# Antibody variants against BtrV

The target is the putative anti-sigma factor antagonist BtrV from Bordetella bronchiseptica.

Target sequence: MKLTMDKIDGMLIACLQGVVNSANAEQLEAELAAQVDKGERRVVLDLGRLDYISSAGLRVVLLVAKQLRQVQGELVLCELKPHVREVFEISGFLSIFPVANSREAAAAAFKTALPR

Starting antibody Fv, with heavy (HC) and light (LC) chains each numbered sequentially: VH: EVQLLESGGGLVQPGGSLRLSCAASGFTFSDFYMSWVRQAPGKGLEWVSSIYRSGKSTYYADSVKGRFTISRDNSKNTLYLQMNSLRAEDTAVYYCARYYTRGRKPPADSFVWGQGTTVTVSS VL: QAVLTQPASLSASPGASASLTCTLRSGIDVDLNFIYWYQQKPGSPPQYLLRYLSDSEKQQGSGVPSRFSGSKDASANAGILLISGLQSEDEADYYCMIIDNLAWVFGGGTKLTVL

The predicted pose of the binder on its target:
């Protein structure tokens, strides 16, 4: 898997590409946690290039969202492909994350998602 | 009144085939992820297979992969399980179950189970 | 190695509380999974009781009394179904479940006897 980062308008845009499974989930956790430790609070996880995510990957997303909430930040997901959205739906996790259609919509969602 | 009614069980020899049906009523069938769960006599629950709301995605337990095929016909509100190359260890009561996966807050009745249909595989 | 481990049986007195455990195998963190609970009486299909991720993300099944509740023991890596004020009708088999890689993974079940 590949994770690329860009900072736009006070938001961290993390673009996740490829496959997330049990073999690389700890790496994903470490990379995202490092950004939260550095002070990032408004994080968009762009899944538009994500081909597959396992339950181990879903748990990393939940863990990072919890870490952000503890420091009054937020994680917003965007660009979910139909099959990735299906995985979040079936696992029950779609109901607990803010999801936006685009990075632009995610920026707007930060104003409405906190303190939901 | 939500109802799930399984049929198609029976006695079959090892290597044989059966097709189970689950007739659904009382809800919008196409809104629900559907599963087959089986229970061998005196044993616990074992997930067999699931199918996404549209019918496009299917999932199988390792013990049945390549032998069982789940399908659905949303126009007939019916779930199916085609079981081929049956083995003695497939002997069980087979339940169909619905699971609501849409929306932010699933309803309290998001899991509903049918009455079950019995499959016996015996030589 | 079973993914979910439940004790085979548990006994408790009417009016007391029962704590039914569902231990996840090493490598699957209980705190990062919804734990689903089902009750099954002899001759009947299972019935959904509740699911629990956290106190803020949980759901009680339709018609399920409030004396049934979910929790977790992180140190034991276990989900817990607590049944308080036990009644004779609570005598049943209880199954836990997680959804892991889109599969429904059941525990072996606990037979609760109310004496």

Every structure here is computed, and every outcome comes from comparing predicted interfaces rather than from measurement.

## The loops around target I90 and R59

Q: What happens with Y to M at HC position 33 and D to E at LC position 31?

A: Predicted binding is about the same, so the start remains the best design so far. In CDR-H1, methionine rests against target I90 as tyrosine does, suggesting that this contact needs no ring. The longer acid in CDR-L1 only grazes target L62 and K66.

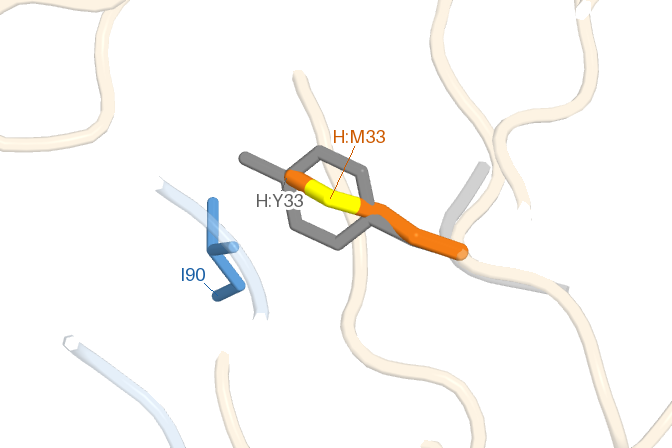
Y to M at HC position 33 beside target I90, with the old side chain gray, the new one orange and the target blue. Here and below, any dashes link polar atoms that lie close in one sampled model; a bond that most other predictions lack is treated as absent in the text.

Q: How does an HC mutant fare with R to K at position 53, Y to Q at position 99 and T to V at position 101?

A: No real change is expected, and it is set aside. Lysine preserves the salt bridge to target E89, and valine lies against E89 like the similarly shaped threonine. Glutamine keeps the hydrogen bond to the target I90 backbone but gives up tyrosine's packing.

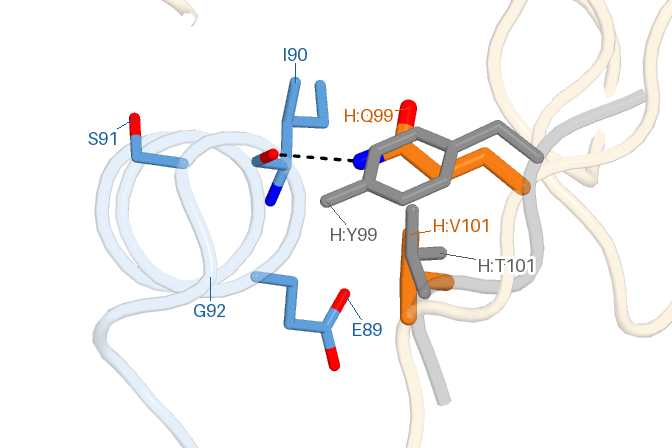
Y to Q at HC position 99 and T to V at HC position 101, with target E89 through G92.

Q: What about three LC swaps: I to L at position 28, N to D at position 33 and D to L at position 100?

A: They are predicted to leave binding much as it is, and none is kept. LC D33 turns a hydrogen bond with target R59 into a salt bridge, while LC L100 forfeits the bridge from CDR-L3, so gain and loss may cancel. LC position 28 only brushes R59 either way.

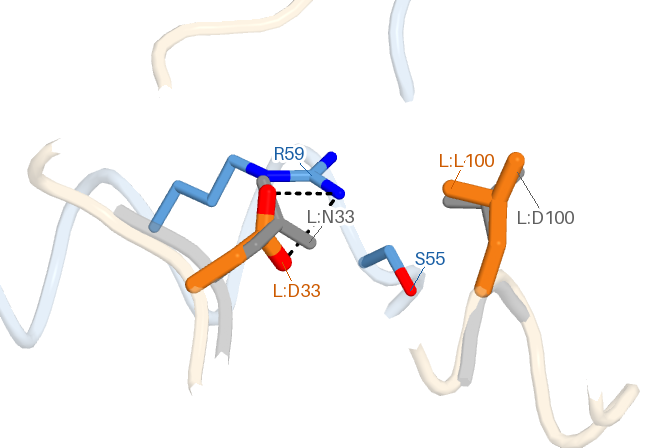
D to L at LC position 100 and N to D at LC position 33, near target S55 and R59.

Q: What follows in CDR-H3 from T to V at HC position 101 and R to G at HC position 102?

A: The pair is expected neither to help nor to hurt, so the start stands. Valine again matches threonine's contact with target E89. The arginine has no stable partner on the target, and the glycine replacing it hardly reaches E89.

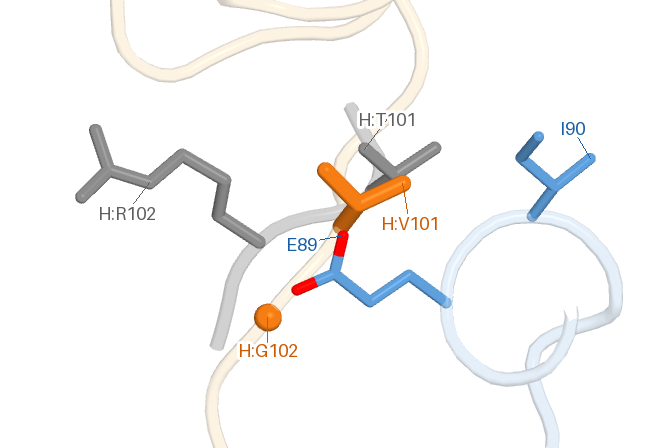
T to V at HC position 101 and R to G at HC position 102, beside target E89 and I90.

Q: What if Y to Q at HC position 99 and T to V at HC position 101 accompany D to L at LC position 100?

A: This combination is predicted to impair binding and is dropped. HC Q99 keeps the bond to the target I90 backbone, and HC V101 reaches I90 as well as E89. However, LC L100 cannot pair with target R59, and HC R53 loses its salt bridge to target E89. Losing charge pairing on both chains may explain the decline.

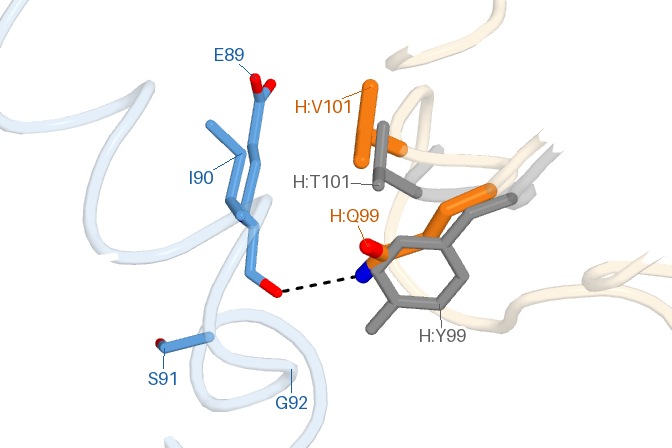
Y to Q at HC position 99 and T to V at HC position 101, facing target E89, I90, S91 and G92.

## The surface from target S55 to S95

Q: How does T to V at HC position 101 do alongside N to D at LC position 101?

A: It is expected to help slightly, and this double mutant becomes the best design so far. In CDR-L3, aspartate retains asparagine's backbone-mediated bonds with target S55 and adds a hydrogen bond to its side chain. S55 lies at the start of a helix, generally a good setting for a negative charge. Valine still meets target E89, and neither swap can be credited alone.

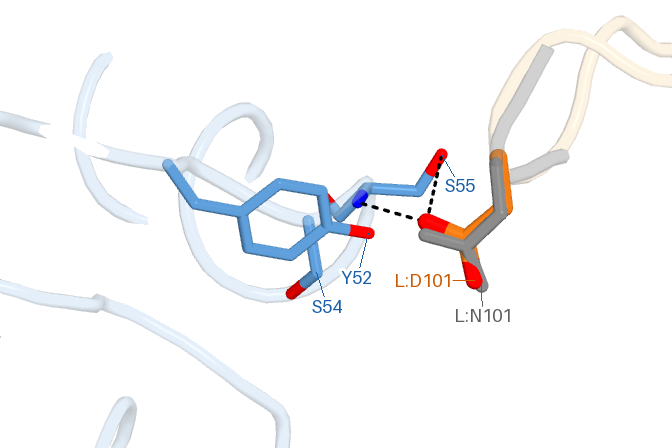
N to D at LC position 101, with target Y52, S54 and S55.

Q: What comes of S to G at HC position 57 with L to K at LC position 32?

A: They are predicted to impair binding severely and are discarded. No reliable bound structure emerges, so only the old contacts offer clues. Glycine lacks the hydroxyl that bonds to target E86. Lysine replaces a leucine nestled against target R59, L62 and L63, a greasy, positively charged patch that probably disfavors another positive charge.

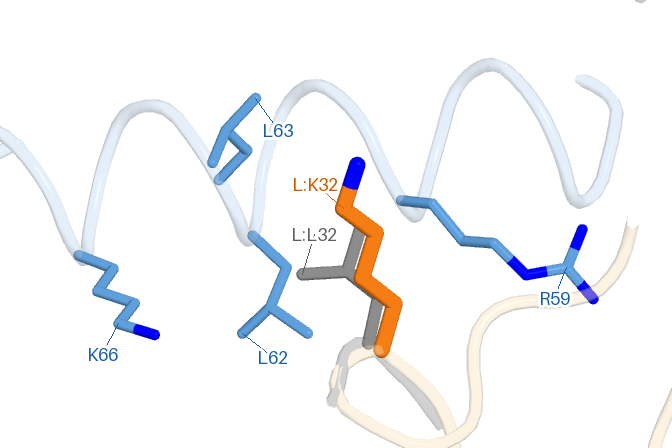
L to K at LC position 32, with target R59, L62, L63 and K66.

Q: What does R to K at HC position 104 do alone?

A: Little difference is predicted, and arginine stays. Its hydrogen bond to the target F97 backbone gives way to a glancing contact between lysine and target S95, suggesting that this CDR-H3 bond contributes little.

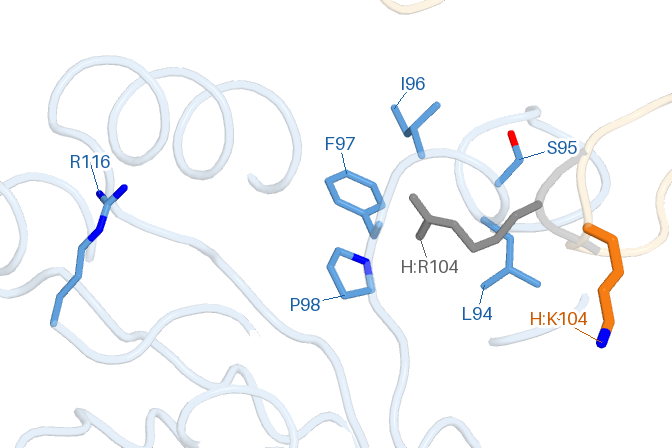
R to K at HC position 104, near target L94 through P98 and R116.

Q: What is the effect of R to K at HC position 53, R to G at HC position 102 and N to D at LC position 33?

A: Together they are predicted to improve binding, and all three carry forward. LC D33 makes a salt bridge with target R59, which asparagine only skims, and this time LC D100 is still present. HC G102 gains a backbone-to-backbone hydrogen bond with target E89, perhaps through glycine's flexibility, while HC K53 keeps the bridge to E89. Their separate shares are unknown.

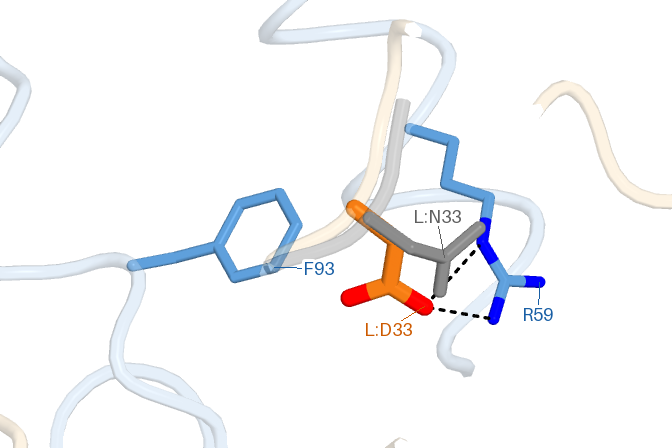
N to D at LC position 33, beside target R59 and F93.

## CDR-L2 and the central loops

Q: What results from Y to Q at HC position 99, E to Y at LC position 57 and D to L at LC position 100?

A: Modelled binding holds level, and the mutant is not adopted. HC Q99 trades packing against target I90 for a bond to its backbone. In CDR-L2, tyrosine keeps the contact with target I96, reaches P115 and hydrogen-bonds to R69. The loss of the LC D100 salt bridge to target R59 may offset these additions.

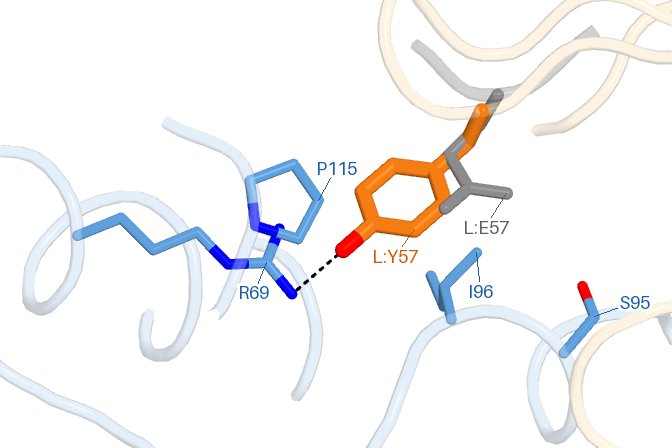
E to Y at LC position 57, among target R69, S95, I96 and P115.

Q: How about V to L at HC position 101, D to W at LC position 33 and I to Y at LC position 98?

A: This set is expected to hurt greatly and is left behind. The complex cannot be modelled with confidence. All three side chains grow, so crowding is plausible: HC V101 sits against target G92, and both LC positions are near target R59. Tryptophan also removes a negative charge that pairs with R59.

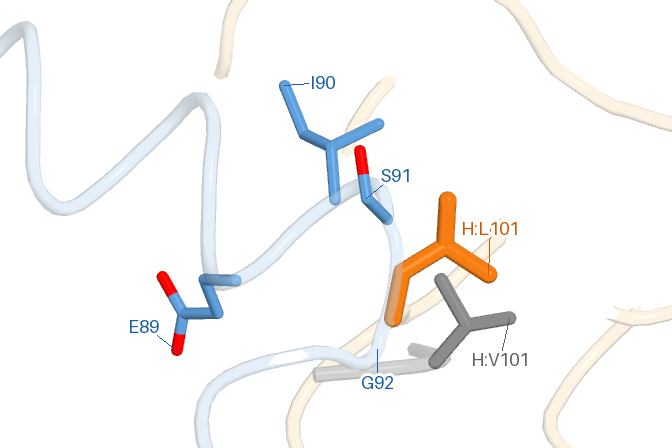
V to L at HC position 101, with target E89 through G92.

Q: What happens with E to L at LC position 57 and D to Q at LC position 100?

A: The predicted effect is negligible, so neither is retained. Leucine contacts target I96 as glutamate does, implying that charge is unnecessary there. Glutamine replaces the salt bridge to target R59 with a hydrogen bond, which may suffice while LC D33 supplies an acid.

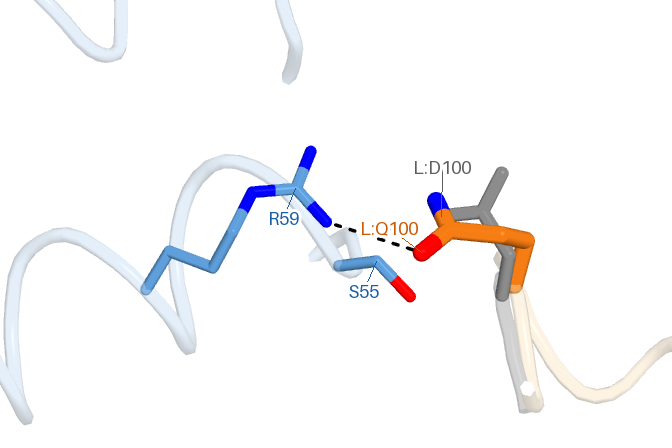
D to Q at LC position 100, next to target S55 and R59.

Q: And with Y to L at HC position 33 plus D to L at LC position 100?

A: Binding is expected to stay about even, and the best design so far is unchanged. HC L33 still touches target I90 but loses tyrosine's hydrogen bond and packing with E89. Target R59 loses its salt bridges to LC positions 100 and 33. The contacts do not explain why this costs so little.

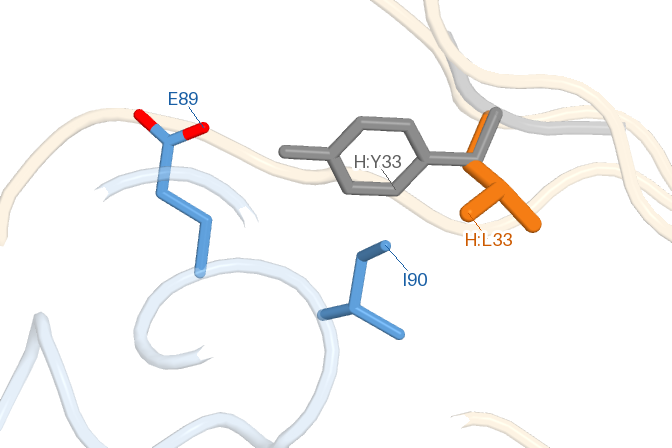
Y to L at HC position 33, beside target E89 and I90.

## CDR-H3 and CDR-L1

Q: What does Y to Q at HC position 99 do by itself?

A: The swap is predicted to improve binding and joins the best design so far. Tyrosine here only leans on target I90, whereas the slimmer, flexible glutamine hydrogen-bonds to its backbone. Nearby, HC V101 shifts from target G92 to E89, and HC Y33 releases E89. Satisfying the backbone may drive the gain, but earlier mutants containing this swap show no benefit, so context appears to matter.

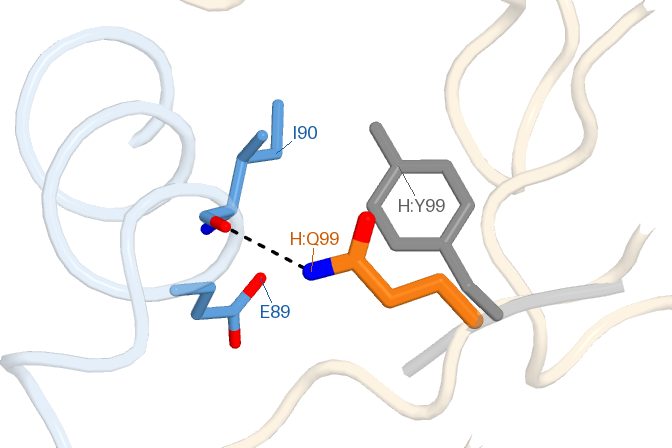
Y to Q at HC position 99, with target E89 and I90.

Q: How do V to D at HC position 101 and F to T at LC position 34 fare?

A: They are expected to hurt and are not kept. Valine lies against target E89 and I90, and phenylalanine covers target G92, F93 and I96, but neither replacement holds a lasting contact. Aspartate may be repelled by E89, and threonine is probably too small to span the hydrophobic patch.

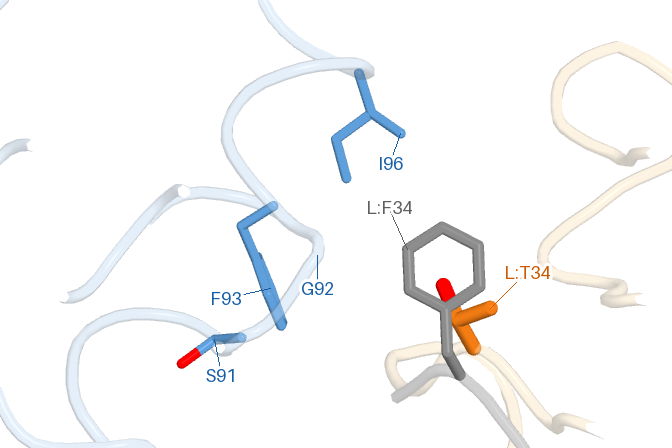
F to T at LC position 34, facing target S91, G92, F93 and I96.

Q: What about Y to L at HC position 33, G to V at HC position 103 and L to F at LC position 32?

A: Predicted binding scarcely moves, and the swaps go no further. HC L33 maintains contact with target I90, and LC F32 covers target R59, L62 and L63 just as leucine does, so both sites seem to accept other hydrophobic residues. HC V103 settles against target L94, which glycine only grazes, without evident benefit.

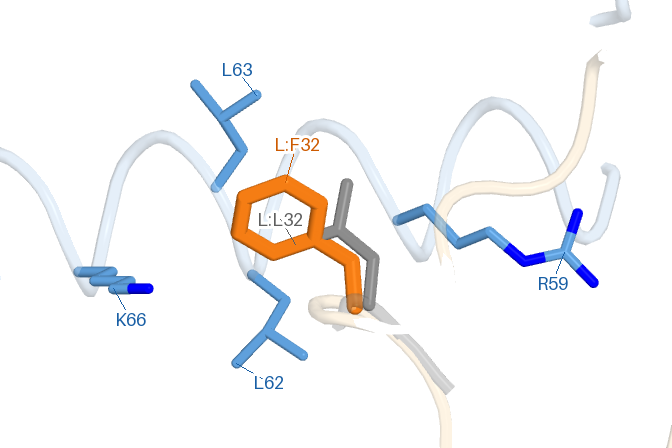
L to F at LC position 32, with target R59, L62, L63 and K66.

## CDR-L3 and its neighbors

Q: What comes of V to N at HC position 101, R to L at HC position 104 and I to D at LC position 98?

A: The mutant is predicted to impair binding slightly and is passed over. Polar asparagine loses valine's close fit against target E89 and I90, and HC Q99 loses its bond to the I90 backbone. This may account for the dip, since HC position 104 and LC position 98 stay in only faint contact with target S95 and R59, respectively.

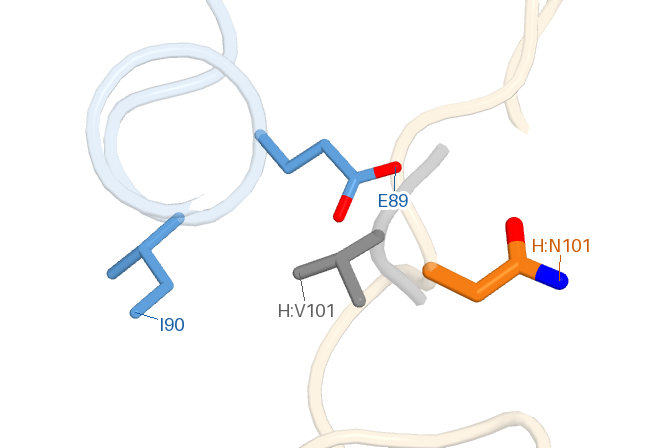
V to N at HC position 101, near target E89 and I90.

Q: What follows from D to K at LC position 31 and D to Y at LC position 100?

A: These swaps are expected to hurt, so both aspartates stay. Tyrosine lies against target S55 and R59 but cannot form the salt bridge. Lysine, like the acid it replaces, only brushes target K66. Removing two acids and adding a base probably suits this positively charged helix poorly.

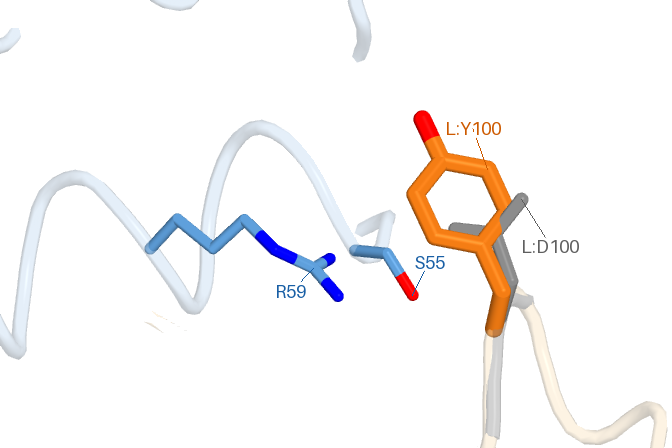
D to Y at LC position 100, beside target S55 and R59.

Q: What if D to L at LC position 100 is paired with L to G at LC position 102?

A: No appreciable change is predicted, and neither swap is taken up. The salt bridge from LC D100 to target R59 disappears, as does the packing of LC L102 against target V87 and I90. HC Y59 gains contact with I90, though that hardly explains the tolerance.

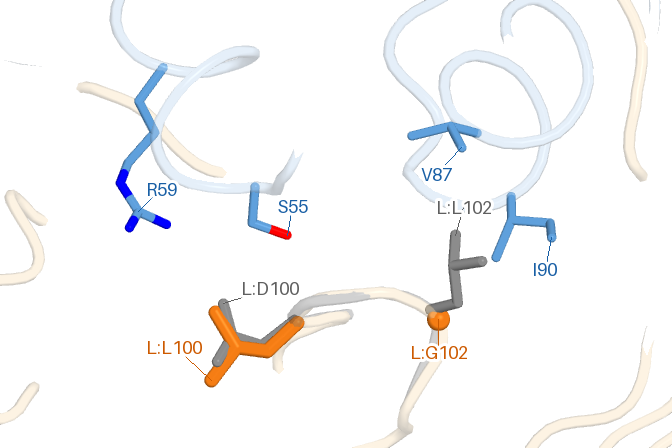
D to L at LC position 100 and L to G at LC position 102, with target S55, R59, V87 and I90.

## The whole interface

The best design overall is the mutant that adds Y to Q at HC position 99 by itself: VH: EVQLLESGGGLVQPGGSLRLSCAASGFTFSDFYMSWVRQAPGKGLEWVSSIYKSGKSTYYADSVKGRFTISRDNSKNTLYLQMNSLRAEDTAVYYCARQYVGGRKPPADSFVWGQGTTVTVSS VL: QAVLTQPASLSASPGASASLTCTLRSGIDVDLDFIYWYQQKPGSPPQYLLRYLSDSEKQQGSGVPSRFSGSKDASANAGILLISGLQSEDEADYYCMIIDDLAWVFGGGTKLTVL

It differs from the start at HC K53, Q99, V101 and G102 and LC D33 and D101, which together are predicted to improve binding greatly. Its interface is modelled with confidence.

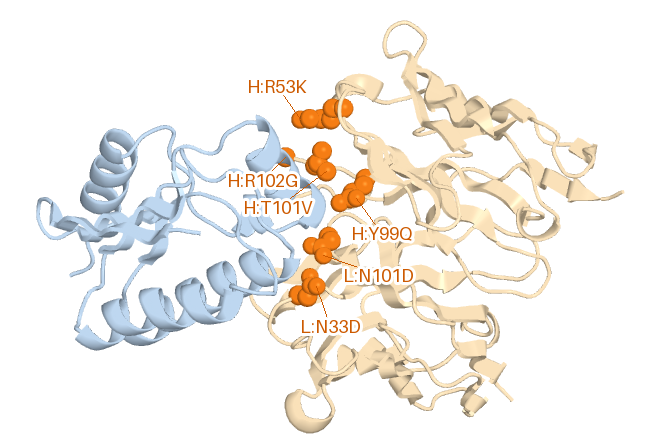
The final complex, with the target pale blue, the binder pale orange and side chains that differ from the start as orange spheres.

Around target R59 and S55, the predictions favor acids: LC D33 and D100 pair with R59, and LC D101 hydrogen-bonds to S55. LC D100 is often replaceable when LC D33 is present. They also favor hydrophobic cover, with leucine or phenylalanine at LC position 32 against target L62 and L63, and LC F34 over target G92, F93 and I96.

Around target E89 and I90, the predictions favor glutamine at HC position 99 to bond with the backbone and a compact valine at HC position 101. HC Y52, S57 and Y59 offer hydroxyls to target E86 and E89, while HC position 33 accepts tyrosine, leucine or methionine against I90.

The changes to avoid are inferred from combined swaps: lysine at LC positions 31 or 32, a small residue at LC position 34, glycine at HC position 57, aspartate or asparagine at HC position 101, and added bulk at HC position 101 and LC positions 33 and 98 together.